Design review of a minibinder against a turtle ribonuclease A-domain protein

The target was a ribonuclease A-domain protein from Durocryptodira, a group of turtles. Its site was a long stretch of helices and loops, rich in aromatic side chains.

Target sequence: MGGCFHVNFNLASTGNNRSGDMLAWTAAQRVTRFDPMMDMALASGHSCYPKFEQFLWEHWDYPKTQFPNPNTYCDWMMWNLGLYGKPNHIFIHEPIQKIIDVCHGGGIPRGNGWYESIQFFNITKCTFNFTLGHYTSSGMSVIIVIRCKYGLPVAIQE

Starting binder, 63 residues in three helices: SDEEFLRRMGVPEDEVEEYAAQMRQQRRRRRRRIRRIVRAIARYAASPSGDSAAQREFREAMQ

The predicted pose of the binder on its target:
Amino acid sequence: MGGCFHVNFNLASTGNNRSGDMLAWTAAQRVTRFDPMMDMALASGHSCYPKFEQFLWEHWDYPKTQFPNPNTYCDWMMWNLGLYGKPNHIFIHEPIQKIIDVCHGGGIPRGNGWYESIQFFNITKCTFNFTLGHYTSSGMSVIIVIRCKYGLPVAIQE
Amino acid sequence: SDEEFLRRMGVPEDEVEEYAAQMRQQRRRRRRRIRRIVRAIARYAASPSGDSAAQREFREAMQ
């Protein structure tokens, strides 16, 4: 109907191999409605999860966008997304389900809604080099720390 | 502006307009893709258990 709900998945119950199947975590169960006033906003077409939507816009790039000169990846991406000028930024090059899993058993709670991933994530760190006047790009495979709200990613620790 | 950025990135002047149009189209496609995913998750989270249409839409949006 017109409500916004907590996203709650039972990832550990698949019993299959790793998380190669997107259906493995779709056995989510609704827990509670988190904001009755959001029902009125949804009737007008507003998003249930604006911070998750913003997180995807700013941080999610999968498959990784290819540019003719890969050294300029960060300059292109930061400009395209309206982020040019931020000193540091992270792009995540993983299927969105893998990121969401960090909120649902694929992560270790760190308090205040933050989770440290159990798996390694392919990312690019963008750092603005004030001497060169442009971004440098560093690709790496690391543990990430993200904040979750309503069972969805909303921030990543830089 | 997009055109100014493209010039700084070394795009030849006779290609700037086409590249700028492609960049704007790519932003629109990215925005639509993300909104589709978020909508599918909202529908899935709101659906009764066992709603296969909601699950199928969610799976397709996540690809």

At the start, the binder's first helix lay against target Trp76 and Trp79, its long second helix ran past target Trp57, Trp60, Phe52 and Tyr49, and its third reached target Trp25 and Ile96. All structures and effects on binding here came from computation, not experiment. Each step changed the running best and was carried forward only if it improved on it. Replaced residues always belong to the binder.

In step 1, according to the prediction, Arg31Pro + Ile34Tyr + Ile41Leu + Met62Arg made the binder far worse at holding the target. Leu41 reached target Val7 and Phe9, but Arg62 abandoned target Trp25, Ile96 and Gln97, and the binder shifted. Proline within the second helix may have distorted it, although no replacement was tested alone.

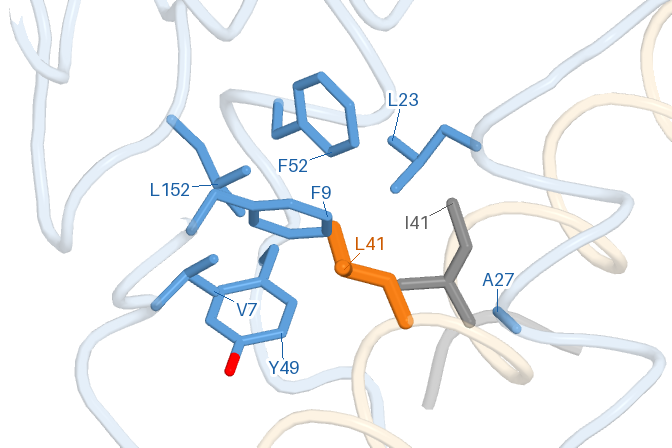
Ile41Leu near target Val7, Phe9, Phe52 and Leu152, with the old side chain gray, the new orange and target residues blue. Only one of the repeated predictions is pictured each time, with dashes for its possible hydrogen bonds; some don't hold up in repeat predictions, and the text doesn't count them.

For step 2, Ile37Val + Tyr44Val + Ala46Ser + Ser47Asn, predicted binding stayed about level. Val44 gave up tyrosine's hydrogen bonds to the backbone of target Thr26, Ala27 and Ala28, and position 46 lost its backbone bond to target Arg30. These bonds apparently contributed little.

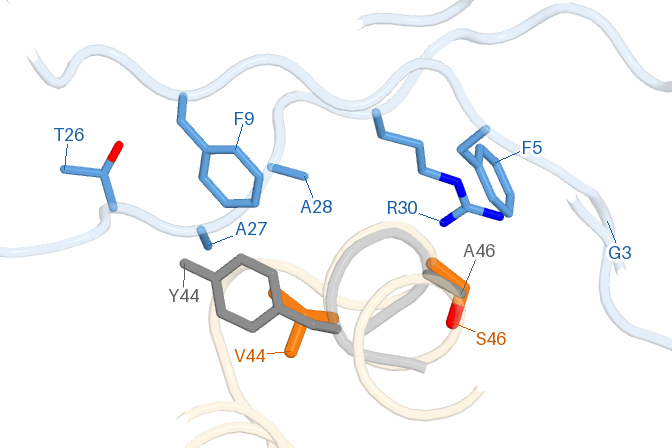
Tyr44Val and Ala46Ser near target Phe5, Thr26, Ala28 and Arg30.

Step 3, Phe5Ser + Arg30Asn + Arg33Lys + Ala46Thr, was predicted to compromise binding severely. Binder Phe5 had nestled among target Asp75, Trp76, Trp79 and Tyr84, of which serine kept only Trp79. Asn30 lost the hydrogen bonds to the backbone of target Leu56, Trp57 and Trp60. Either shortened side chain could explain the fall.

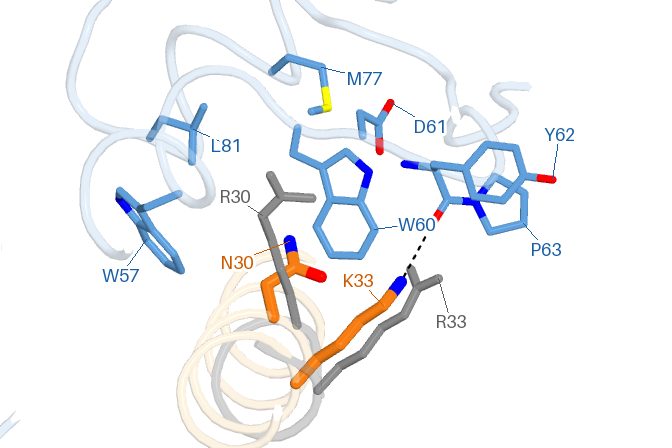
Arg30Asn and Arg33Lys near target Trp57, Trp60 and Tyr62.

In step 4, Met23Gly + Arg30Ser + Ala46Asp + Ser47Met reduced modelled binding. Gly23 left target Trp76, and Ser30 only grazed target Trp57, without arginine's backbone bonds. A new salt bridge from Asp46 to target Arg30 apparently could not offset those losses.

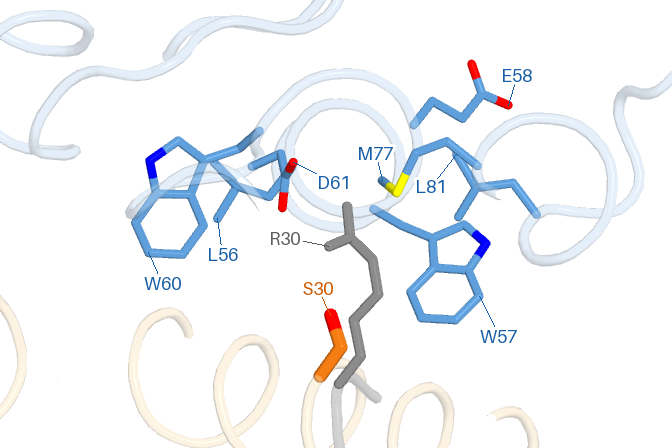
Arg30Ser near target Leu56, Trp57 and Trp60.

With Asp2Met + Arg27Gln + Ala46Gln in step 5, the computed interaction suffered. Met2 lost aspartate's hydrogen bond to target Trp79, while Gln27 preserved the contacts with target Asn80. Gln46 bonded to the backbone of target Gly3, the link to target Arg30 disappeared, and the binder moved. The cause remained unresolved.

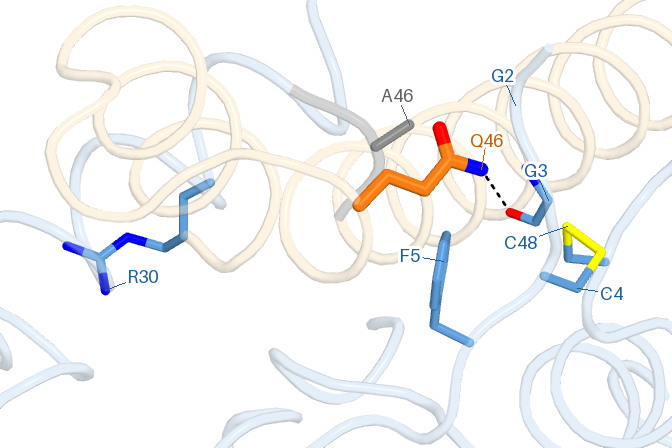
Ala46Gln near target Gly3, Phe5 and Arg30.

Step 6, Arg27Leu + Tyr44Lys + Phe58Leu + Arg59Leu, pushed predicted binding essentially nowhere. Leu27 lay against target Trp57 and Asn80 without arginine's hydrogen bond, Lys44 had no lasting partner, and Leu58 left target Trp25 and Thr26. The binder shifted, but neither of the replaced rings seemed essential.

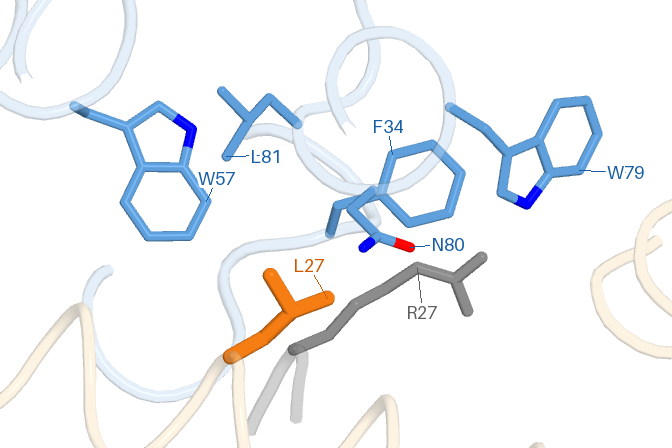
Arg27Leu near target Trp57 and Asn80.

In step 7, the prediction was that Arg30Lys + Tyr44Leu + Ser49Pro made the binder better at holding the target, and this became the running best. Lys30 kept the bonds to the backbone of target Trp57 and Trp60, Leu44 exchanged tyrosine's bonds for contact with target Trp25, and Pro49 stayed off the interface. Nonpolar packing or a stiffer loop may have helped.

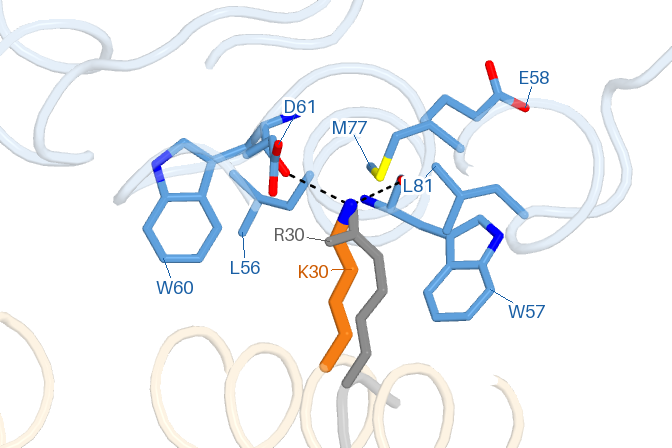
Arg30Lys near target Leu56, Trp57 and Trp60.

For step 8, Arg35Glu + Ala46Gly + Arg59Gln, computed binding showed no clear direction. Glu35 lost a salt bridge to target Glu53, Gly46 drew back from target Phe5, and Gln59 left target Met22. These contacts therefore looked dispensable.

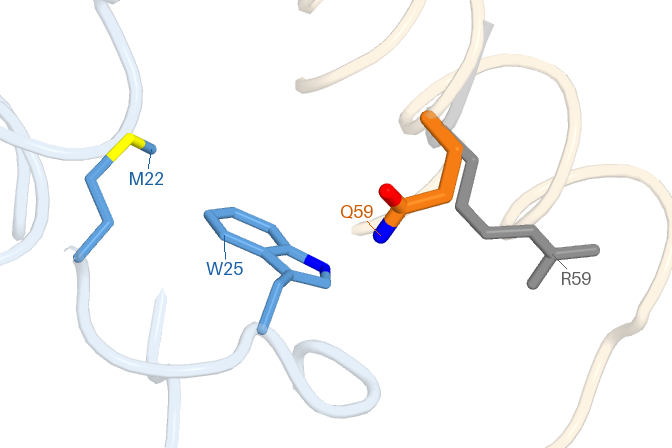
Arg59Gln near target Met22 and Trp25.

Step 9, Met23Leu + Gln26Leu + Ile41Val + Phe58Tyr, was predicted to improve binding, and all four replacements joined the running best. Tyr58 kept its ring against target Phe9 and added a hydrogen bond to target Gln97, plausibly through its hydroxyl. Leu23 stayed on target Trp76 and bonded through its backbone to target Asn80, which position 26 left for target Thr65. Val41 retained only target Leu152. Credit could not be assigned to any one replacement.

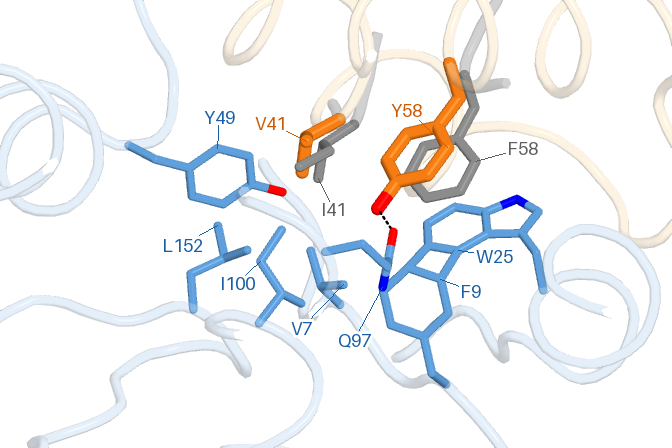
Phe58Tyr and Ile41Val near target Phe9, Gln97 and Leu152.

In step 10, Tyr19Thr + Lys30Arg + Ala53Gly did not appreciably alter predicted binding. Binder Arg30 regained target Leu56 and Leu81 and formed a salt bridge with target Asp61, while Thr19 lost target Pro68. Either long, positively charged side chain appeared to suit position 30.

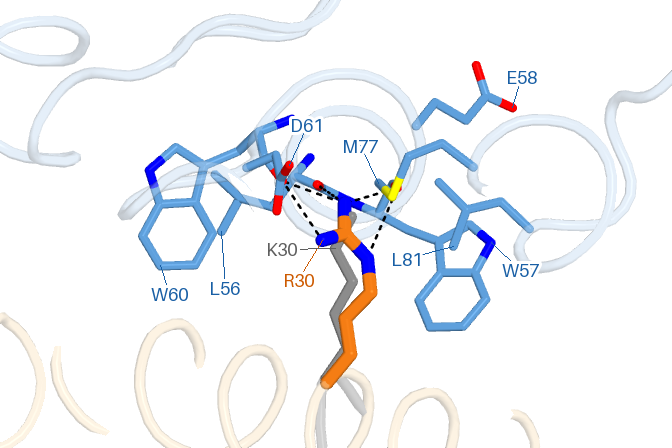
Lys30Arg near target Leu56, Trp57, Asp61 and Leu81.

With Glu4Asp + Leu6Ala + Tyr19Thr + Gln55Glu in step 11, the modelled interaction was largely unaffected. Ala6 scarcely reached target Trp76, Thr19 kept that ring but lost target Pro68, and Glu55 left target Met22. Other binder residues may have covered the tryptophan well enough.

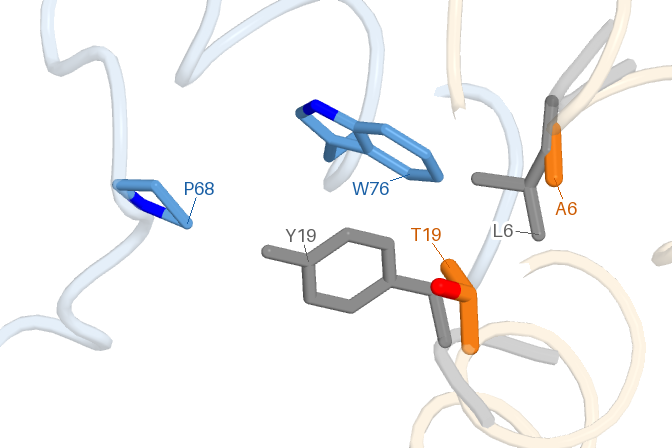
Tyr19Thr and Leu6Ala near target Pro68 and Trp76.

Step 12, Leu23Met + Val38Ile + Tyr58Arg, pushed predicted binding downward. Arg58 lost target Phe9 and Gln97, Met23 lacked the backbone bond to target Asn80, and Ile38 lost target Tyr49 as the binder shifted. The missing tyrosine contacts or crowding at position 38 could have contributed.

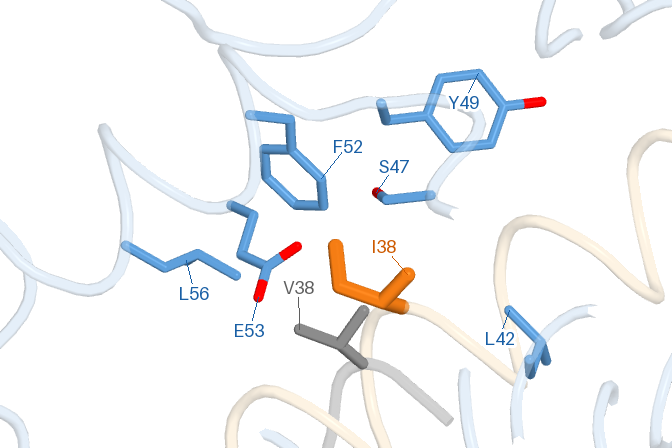
Val38Ile near target Tyr49, Phe52 and Glu53.

In step 13, Lys30Phe + Arg33Glu + Ala42Leu left the binder worse at holding the target, according to the prediction. Phe30 and Leu42 found additional nonpolar partners, but Phe30 could not bond to the backbone of target Trp57 and Trp60, and Glu33 lost target Trp60 and Tyr62. Extra packing seemed a poor substitute for hydrogen-bond donors.

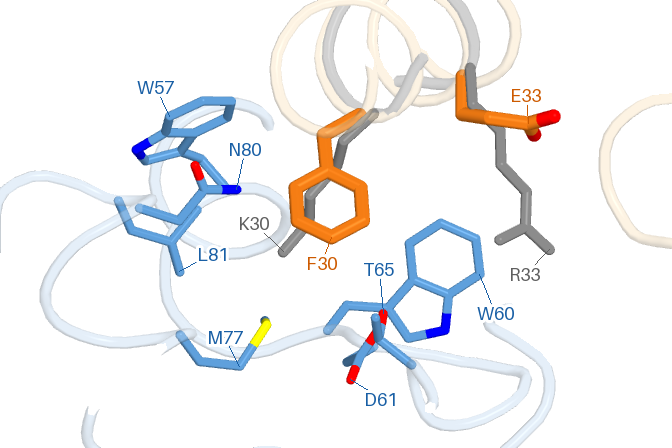
Lys30Phe and Arg33Glu near target Trp57, Trp60, Met77 and Leu81.

For step 14, Ala42Gly + Leu44Ile + Ala45Tyr, computed binding held roughly steady. Tyr45 reached among target Phe5, Phe9, Leu11, Tyr49 and Leu152, where alanine had made only glancing contact. Gly42 largely withdrew from target Cys48 and Tyr49, and Ile44 moved from target Trp25 to target Phe9, which binder Tyr58 lost. Gains and losses may have cancelled.

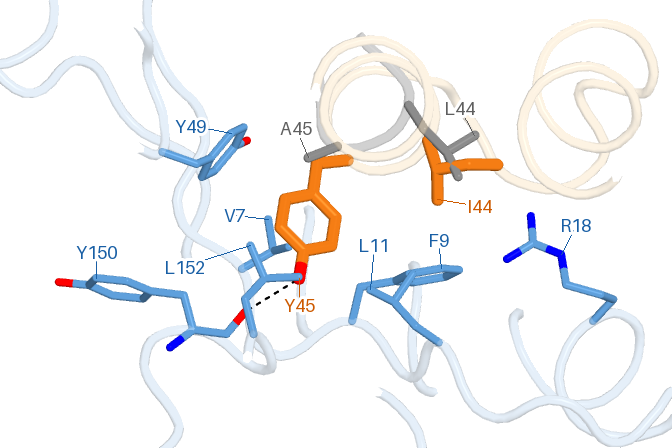
Ala45Tyr and Leu44Ile near target Phe9, Leu11, Tyr49 and Leu152.

Step 15, Arg8Ile + Val38Ala + Pro49Ile, was predicted to leave binding nearly untouched. Ala38 lost target Tyr49 and Phe52 but kept target Glu53, while Ile49 settled against target Thr26. Position 38 appeared to tolerate a smaller side chain, unless the loop contact compensated.

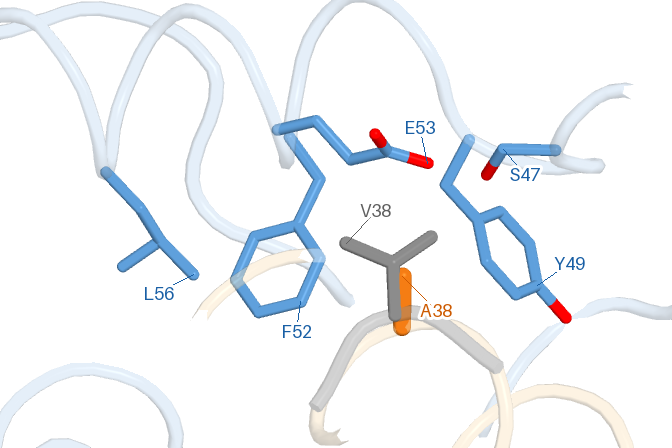
Val38Ala near target Tyr49, Phe52 and Glu53.

In step 16, Arg8Asn + Met9Leu + Arg33Lys + Ile34Leu hardly altered modelled binding. Lys33 stayed against target Trp60 without the bond to target Tyr62, Leu34 traded target Glu53 for target Trp60, and Leu9 added target Trp76. Preserving side-chain character probably sufficed at these positions.

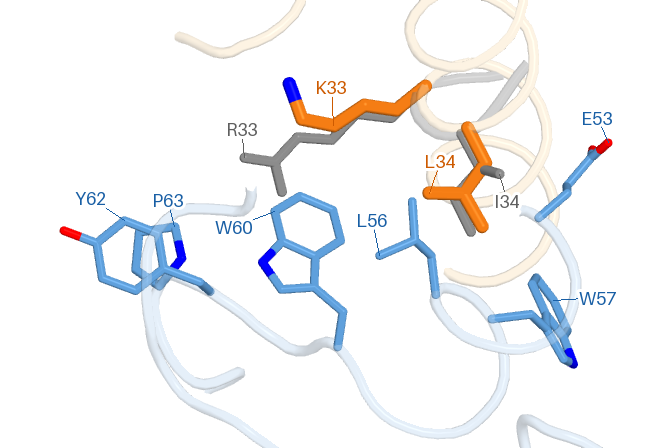
Ile34Leu and Arg33Lys near target Leu56, Trp57, Trp60 and Tyr62.

With Met9Gln + Tyr19Thr + Ile34Val + Gln55Glu in step 17, the predicted interaction was about the same. Gln9 gained a hydrogen bond to target Trp76, while Val34 lost target Trp57 but kept target Glu53 and Leu56. Position 34 seemed to accept several aliphatic shapes.

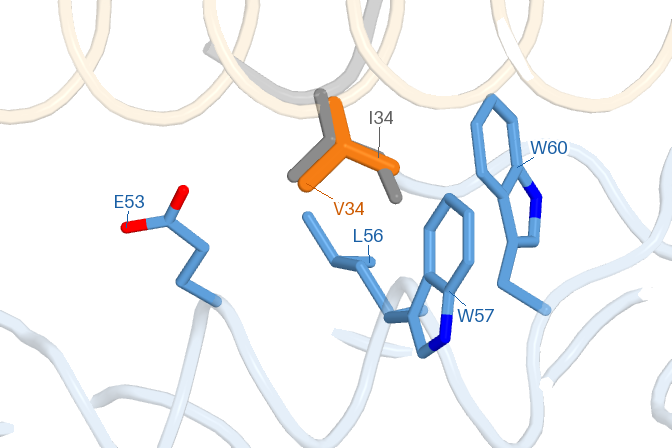
Ile34Val near target Glu53, Leu56 and Trp57.

Step 18, Met9Gln + Leu26Ile + Gln55Val, moved computed binding neither clearly up nor down. Gln9 left target Asp75 to bond with target Trp76, Ile26 swapped target Thr65 for target Phe67, and Val55 swapped target Met22 for target Trp25. Together these looked like even trades.

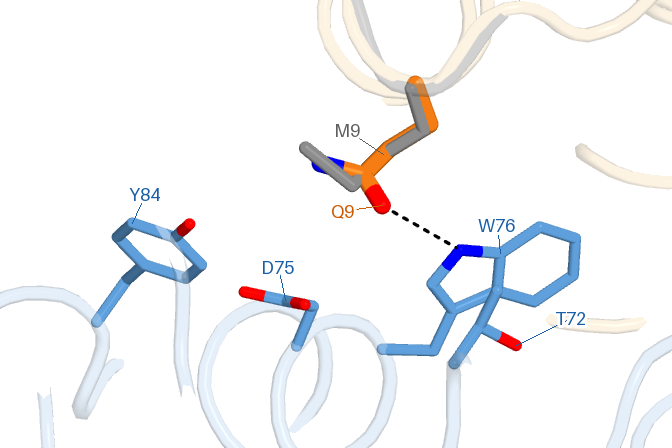
Met9Gln near target Asp75 and Trp76.

In step 19, according to the prediction, Ser1Met + Leu6Ala + Tyr19Val + Gln55Val made the binder no better or worse at holding the target. Met1 gained contact with target Trp79, Ala6 retreated from target Trp76, Val19 lost target Pro68, and Val55 stayed on target Met22. These positions appeared permissive.

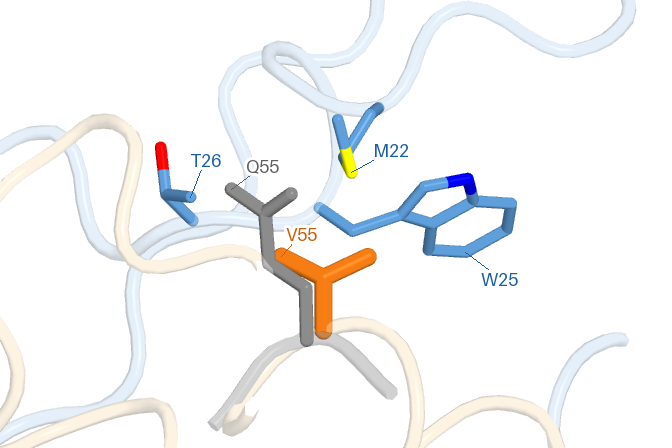
Gln55Val near target Met22, Trp25 and Thr26.

The best design overall came from step 9. It carried Met23Leu + Gln26Leu + Arg30Lys + Ile41Val + Tyr44Leu + Ser49Pro + Phe58Tyr, had a confidently modelled interface, and was predicted to bind better than the start.

Final sequence: SDEEFLRRMGVPEDEVEEYAAQLRQLRRRKRRRIRRIVRAVARLAASPPGDSAAQREYREAMQ

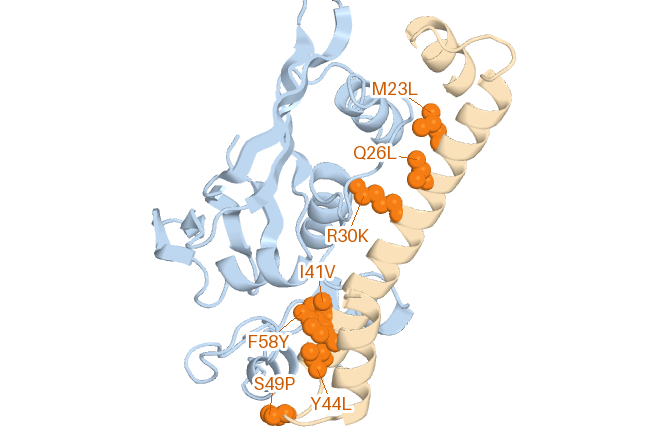
The final complex, with the target pale blue, the binder pale orange and side chains differing from the start as orange spheres.

Because replacements always came in groups, the target's preferences remained inferences. The predictions favored lysine or arginine at binder position 30, donating hydrogen bonds to the backbone of target Trp57 and Trp60, and a similar residue at 33. Further along that helix, they favored aliphatic side chains at 34 and 37 and compact ones at 38, 41 and 42, covering target Tyr49, Phe52, Leu56 and Leu152. On one flank, the best design placed binder Phe5 and Leu23 against target Trp76, with binder Asp2 bonding to target Trp79. On the other, binder Leu44 met target Trp25, binder Tyr58 bridged target Phe9 and Gln97, and binder Met62 rested on target Ile96. Binder positions 6, 9, 19 and 55 allowed variation.

The predictions disfavored combinations that put proline within the second helix, placed short or nonpolar residues at 30, reversed the charge at 33, stripped the side chains at 5 or 23, or put arginine at 58 or 62. Added contacts alone did not reliably raise predicted binding.